# Designing a minibinder for a winged helix-turn-helix regulator

The target is a winged helix-turn-helix transcriptional regulator from Actinomycetes.

Target sequence: MRNDVDPLDLKILLLAVEQPRAGVREYSRRLPVARGTVQARLEKLRRLGVLSGWGPTIDTVALGYATKAYVRLSLSQGVLEEVTARLRRIPEVIEADSTAGDSDMLCVVVARGPENLEEVVQRILTVPGVQRTRSETVLRQRIFRRVHPLLEGLQRESAGTGTASPQAVVENADLD

Starting binder: MNIRIDPRVDPQDSPDKVFVVAFINKNGQTVRFVYEAYADARKHAEFLSKKYPDQVIILSEEPAQ

Structure prediction before any mutation:
């Protein structure tokens, strides 16, 4: 666990994941702590980059993109930034990472079907510096991206530290 | 017909292997698509064969990673 994320921060993150529309007043009531404390902790978590976004989770299969593939790219030397910039212009490329190993980049590509996947791959191939592609179609998503079990594990870990800091309790009492 | 199936391909699906459909496009770029089911690999090879009649489409088998 990061040294600057404490048990109250974890409780707020769990509430935000579980009930993202409940809001600061409801989070305050459930903990309980003052609303100003919740607001300050959310801002702290945002500033630290722990809270990196706030928005709905959207399922691309339900949008009509029934095909998902991991597309590995082999690139010419020295073109990573230029290729990345060009890939940003392809909406069907929903993630892209540079990777160690036999390929230089791994892209997550969504498509309406296998023929549309081929069309997206051809657009990737038009990017100067792309030498080879290897596309692996996802057969079935088994675990969707999620953080709730990770946060619960951190919460159990912090509860196991024994005489945890009374500072979190004092801080709650100070804010009204 | 511009599809070449590697003679070592066994069309029986297995968790130990994958089927790869590959070609080199007119710009010299290697393009590979990986499937677990032979039927899907074969269907995609036929699609590519029609789209790229001047290219050789190779269907091969590889160990699963």
């Amino acid at each position: 666990m990061r040294n600057d994320v404490d048990p109250l921060d974890l409780k707020i993150l769990l509430l935000a994941v579980e009930q993202p529309r409940a809001g600061v007043r409801e989070y305050s009531r459930r903990l309980p702590v003052a609303r100003g404390t919740v607001q300050a902790r959310l801002e702290k978590l945002r500033r630290l980059g722990v809270l990196s976004g706030w928005g709905p989770t959207i399922d691309t299969v339900a949008l009509g993109y029934a095909t998902k593939a991991y597309v590995r790219l082999s690139l010419s030397q020295g073109v990573l930034e230029e290729v990345t910039a060009r890939l940003r212009r392809i909406p069907e490329v929903i993630e892209a990472d540079s990777t160690a190993g036999d390929s230089d980049m791994l892209c997550v590509v969504v498509a309406r079907g296998p023929e549309n996947l081929e069309e997206v791959v051809q657009r990737i191939l038009t990017v100067p510096g792309v030498q080879r592609t290897r596309s692996e179609t996802v057969l079935r998503q088994r675990i969707f991206r999620r953080v709730h079990p990770l946060l619960e594990g951190l919460q159990r870990e912090s509860a196991g530290t024994g005489t945890a800091s009374p500072q979190a309790v004092v801080e709650n009492a100070d804010l009204d | 017909m511009n599809i070449r199936i590697d003679p070592r391909v066994d069309p029986q699906d297995s968790p130990d292997k994958v089927f790869v459909v590959a070609f080199i496009n007119k710009n010299g770029q290697t393009v590979r698509f990986v499937y677990e089911a032979y039927a899907d690999a074969r269907k995609h090879a036929e699609f590519l064969s029609k789209k790229y009649p001047d290219q050789v489409i190779i269907l091969s088998e590889e160990p699963a990673q």

All structures and outcomes here are computed predictions, untested by experiment.

## Design 1

Problem: What does valine in place of His44, in the binder's helix, do?

Solution: The mutation is predicted to be beneficial. Histidine only grazes the target's Pro114 and Glu118, and valine makes no steady contact, so the contacts leave the gain unexplained. This design becomes the parent, the best so far, on which further mutations are made and judged.

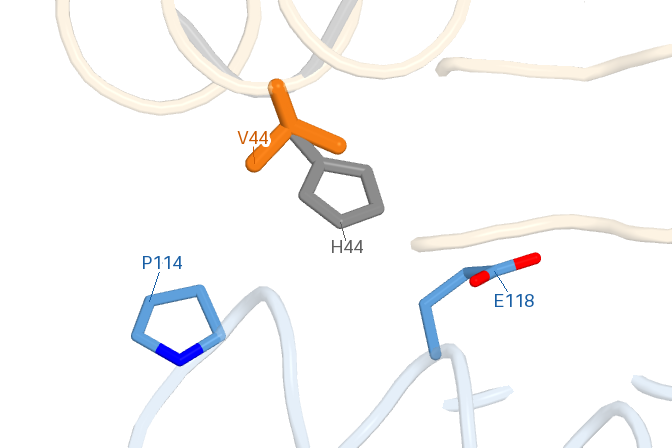
Valine (orange) in place of His44 (gray), with the target's Pro114 and Glu118 (blue). Dashes in these pictures mark polar contacts in a single prediction; the text follows the consensus of the predictions, so the two can differ.

## Design 2

Problem: How does arginine in place of Lys51, in the same helix, compare with the parent?

Solution: Predicted binding is weaker, so Lys51 stays. Both side chains lie against the target's Glu118 and form a salt bridge with it, leaving no clear cause for the difference.

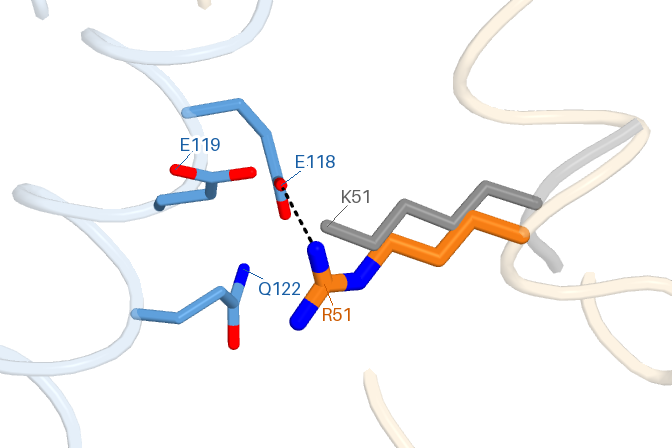
Arginine in place of Lys51, with the target's Glu118, Glu119 and Gln122.

## Design 3

Problem: What follows from valine in place of Gln29, on the binder's third strand?

Solution: It is expected to hurt badly. Glutamine hydrogen-bonds to the backbone of the target's Leu125 and Val130 and rests against Leu125 and Gln131. Valine's side chain cannot form such bonds, which may be why this design has no reliable binding arrangement.

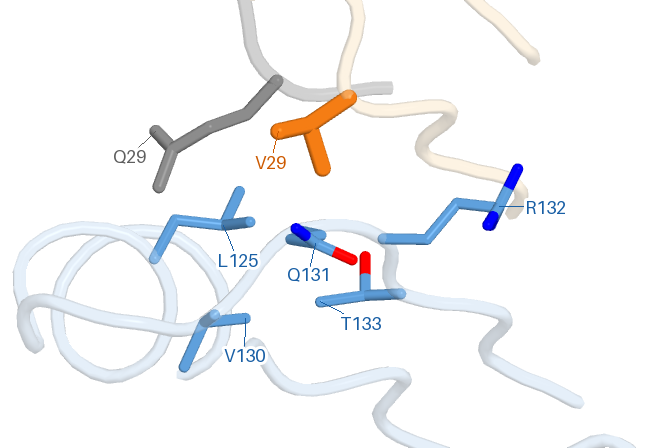
Valine in place of Gln29, with target residues including Leu125, Val130 and Gln131.

## Design 4

Problem: How does the binder fare with glycine in place of Gln29?

Solution: Predicted binding is far weaker, and the binder's placement becomes uncertain. Glycine has no side chain to reach the target's backbone, and its flexibility may also loosen the strand.

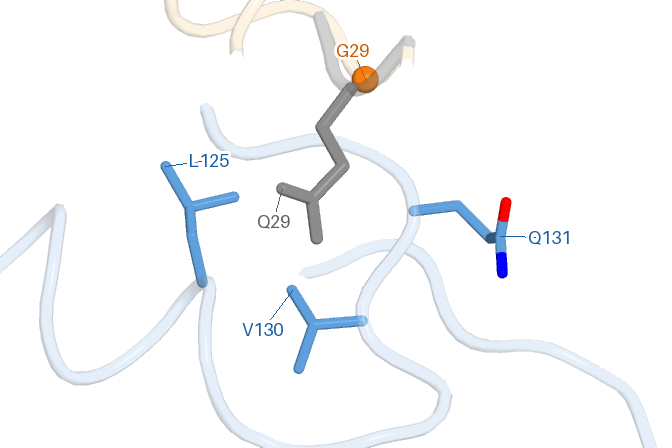
Glycine in place of Gln29, overlaid on the parent's pose, with the target's Leu125, Val130 and Gln131.

## Design 5

Problem: What is the effect of asparagine in place of Phe47, in the binder's helix?

Solution: It is predicted to be strongly deleterious. The phenylalanine ring lies against the target's Glu115 and Glu118, while the mutant yields no trustworthy complex. Small, polar asparagine probably cannot cover the carbon stems of those glutamates as the ring does.

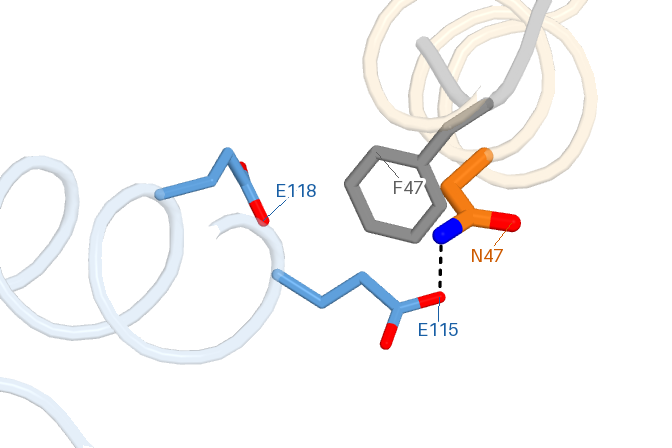
Asparagine in place of Phe47, with the target's Glu115 and Glu118.

## Design 6

Problem: What happens with lysine in place of Phe33, on the binder's third strand, together with asparagine in place of Phe47?

Solution: The pair is expected to hurt severely, and no dependable pose emerges. Phe33 nestles among the target's Leu117, Glu118, Val121 and Ser135, a partly hydrophobic site where burying a charge could be costly. However, Asn47 alone already causes a large loss, so lysine's share is unknown.

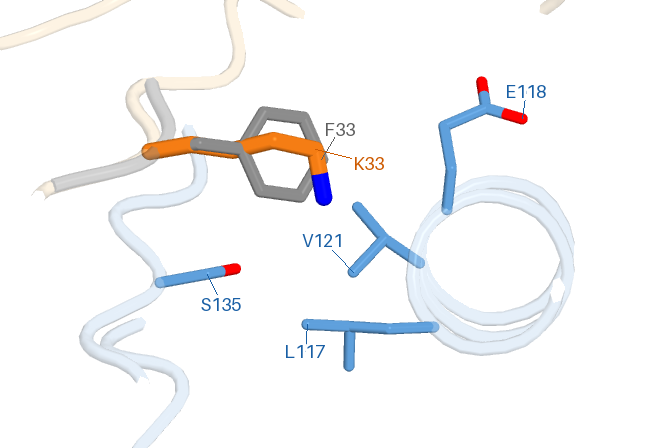
Lysine in place of Phe33, overlaid on the parent's pose, with the target's Leu117, Glu118, Val121 and Ser135.

## Design 7

Problem: What does phenylalanine in place of Asn25 do on the binder's second strand?

Solution: Predicted binding is much weaker. Asparagine only brushes the target's Gln122 and Leu125, yet the mutant cannot be placed with confidence. Such light contacts explain little, though the ring might crowd the interface or disturb the binder's fold.

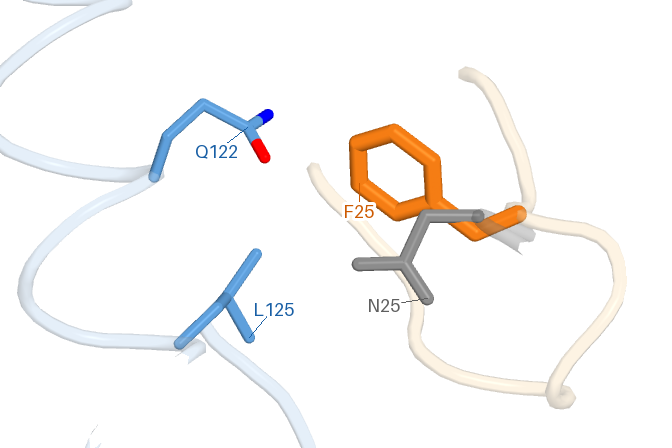
Phenylalanine in place of Asn25, with the target's Gln122 and Leu125.

## Design 8

Problem: How does asparagine in place of the binder's Gln29 compare?

Solution: This mutation is predicted to be highly deleterious, leaving the pose uncertain. Asparagine keeps the amide but is one carbon shorter. Together with the valine and glycine results, this suggests that bonding to the target's backbone at Leu125 and Val130 takes both glutamine's amide and its reach.

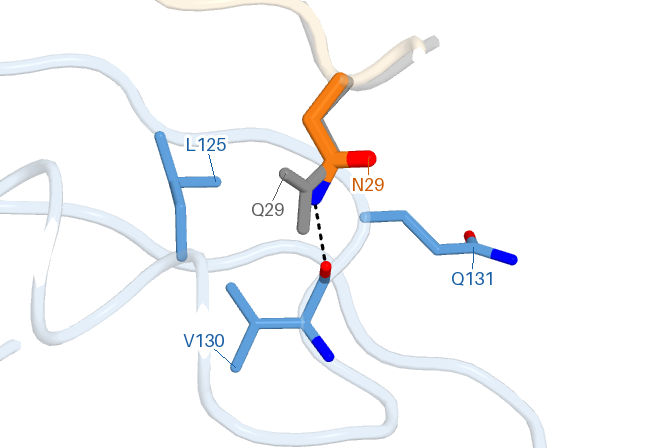
Asparagine in place of Gln29, with the target's Leu125, Val130 and Gln131.

## Design 9

Problem: What comes of tyrosine in place of Thr30, on the binder's third strand?

Solution: It is expected to hurt greatly. Threonine pairs backbone to backbone with the target's Gln131 and Thr133 and leans on Arg132. Tyrosine gives no convincing complex, perhaps because its bulk obstructs the strand pairing.

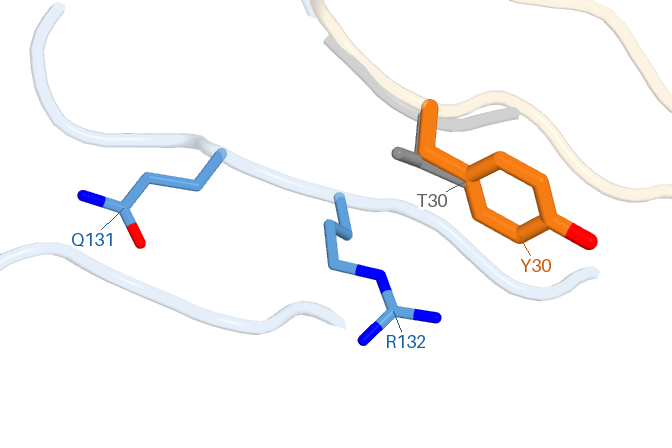
Tyrosine in place of Thr30, with the target's Gln131 and Arg132.

## Design 10

Problem: How does glutamate in place of Val20, on the binder's second strand, fare?

Solution: Predicted binding is weaker. Valine scarcely reaches the target's Arg134, whereas glutamate forms a salt bridge with it, as the binder's Glu61 now does. The binder's Asn25 also gains a hydrogen bond to the target's Gln122. However, binder Thr30 loses its packing against target Arg132, and binder Phe47 and Lys51 lose theirs against target Glu118. These losses may outweigh the new polar contacts.

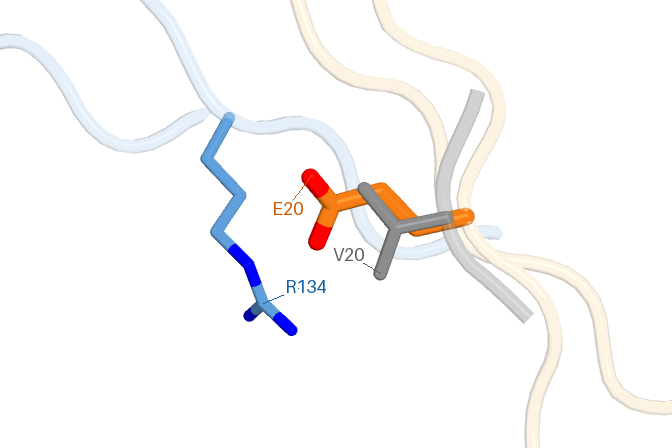
Glutamate in place of Val20, with the target's Arg134.

## Design 11

Problem: What comes of aspartate in place of the binder's Thr30?

Solution: It is expected to help, and Asp30 joins Val44 in the parent. Aspartate keeps the backbone bonds to the target's Gln131 and Thr133, still lies against Arg132, and adds a salt bridge to that arginine. The charge pairing plausibly outweighs the lost packing of the binder's Gln29 against the target's Gln131.

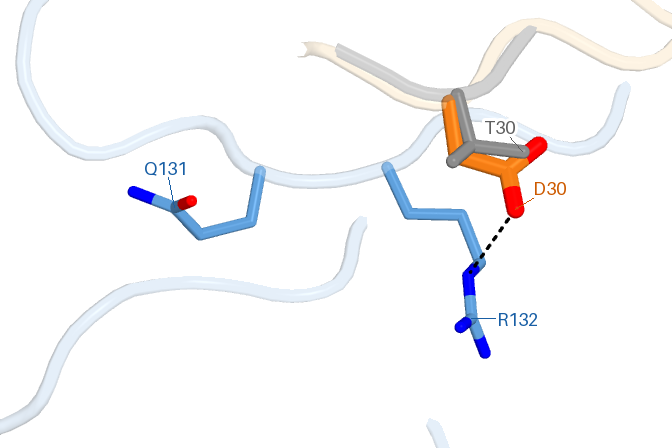
Aspartate in place of Thr30, with the target's Gln131 and Arg132.

## Design 12

Problem: What does valine in place of Glu36 do in a binder loop?

Solution: The mutation is predicted to be neutral and is not kept. Either residue rests against the target's Leu139, so that contact seems not to need a charge. The binder's Gln29 regains its packing against the target's Gln131, without evident benefit.

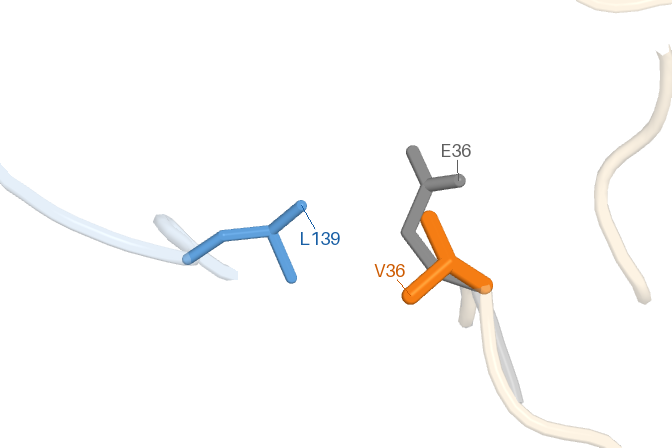
Valine in place of Glu36, with the target's Leu139.

## Design 13

Problem: What is the effect of isoleucine in place of Glu62, on the binder's fourth strand?

Solution: Predicted binding is far weaker, with no reliable pose. Glutamate forms a salt bridge with the target's Arg134, and uncharged isoleucine's inability to do so is a likely cause.

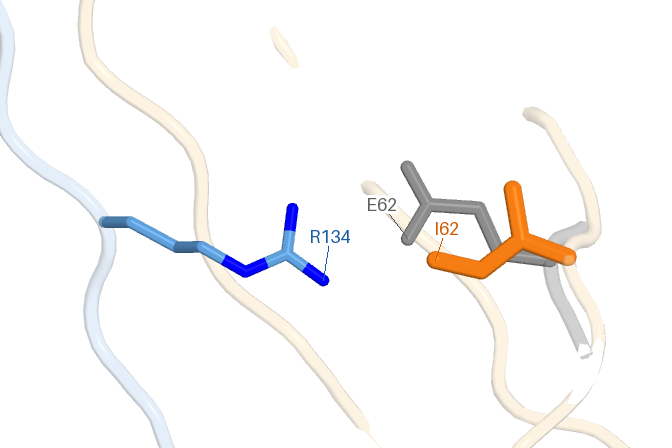
Isoleucine in place of Glu62, overlaid on the parent's pose, with the target's Arg134.

## Design 14

Problem: How does arginine in place of Tyr35, on the binder's third strand, compare?

Solution: Predicted binding is about the same, so Tyr35 stays. Tyrosine skims the target's Thr137, and arginine skims both Thr137 and Pro114, suggesting that neither contributes much. The binder's Phe33 loses its packing against the target's Leu117 at no apparent net cost.

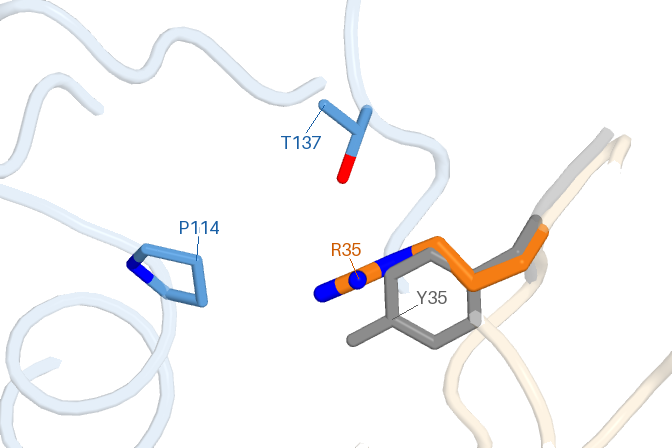
Arginine in place of Tyr35, with the target's Pro114 and Thr137.

## Design 15

Problem: What follows from leucine in place of Val34, on the same strand?

Solution: It is predicted to be deleterious. Both residues contact the target's Arg134 and Glu136 and pair with the backbone of Ser135. With leucine, though, the binder's Arg32 no longer lies against the target's Arg134. Compact, beta-branched valine may suit this strand better.

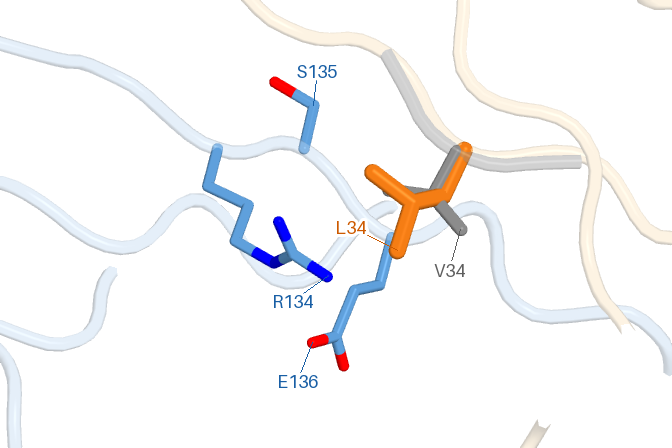
Leucine in place of Val34, with the target's Arg134, Ser135 and Glu136.

## Design 16

Problem: What happens with glutamate in place of Arg32, on the binder's third strand, and methionine in place of Val44, in its helix?

Solution: Predicted binding is stronger, and both are kept. Arg32 holds a positive charge near the target's Arg134. Glutamate turns that likely repulsion into a salt bridge, preserving the packing there and the backbone bonds to the target's Thr133 and Ser135. Methionine settles against the target's Pro114, which valine only grazes in the parent. Neither mutation is tested alone, so the credit cannot be divided.

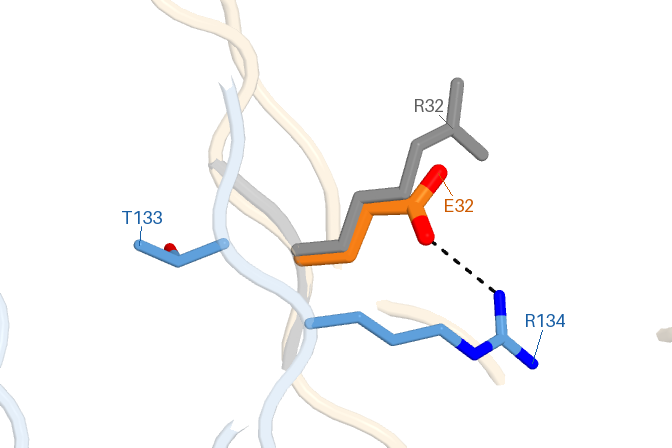
Glutamate in place of Arg32, with the target's Thr133 and Arg134.

## What this target wants

Design 16 is the best overall. It carries Asp30, Glu32 and Met44, and its predicted binding is far stronger than that of the starting binder.

Final binder: MNIRIDPRVDPQDSPDKVFVVAFINKNGQDVEFVYEAYADARKMAEFLSKKYPDQVIILSEEPAQ

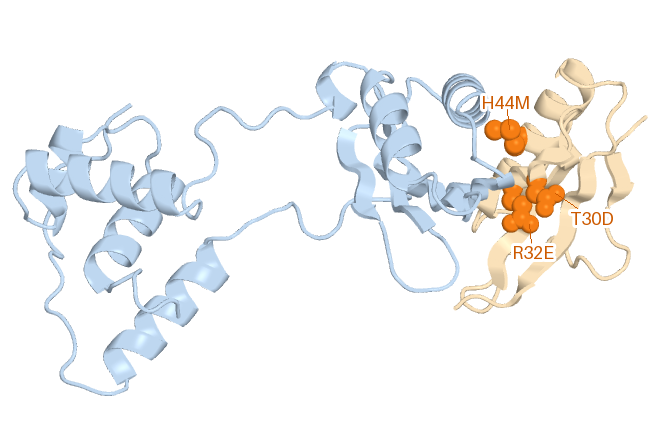
The final complex, with the target pale blue, the binder pale orange and side chains that differ from the start as orange spheres.

The predictions favor a binder strand that pairs with the target's backbone from Gln131 to Ser135, with acidic side chains near the target's arginines. Binder Glu32 and Glu62 form salt bridges with target Arg134. Binder Asp30 lies against target Arg132, although their salt bridge is absent from the final model.

They also favor glutamine at binder position 29 to reach the target's backbone, valine at 34 and lysine at 51. The binder's hydrophobic Val31, Phe33, Met44, Phe47 and Leu48 cover the target's helical surface, where its Tyr52 hydrogen-bonds to the target's Glu118.

On the binder, the predictions argue against shortening Gln29, placing aromatic rings at 25 or 30, using a small polar residue at 47, removing the charge at 62, or adding an acid at 20, even though it makes a new salt bridge.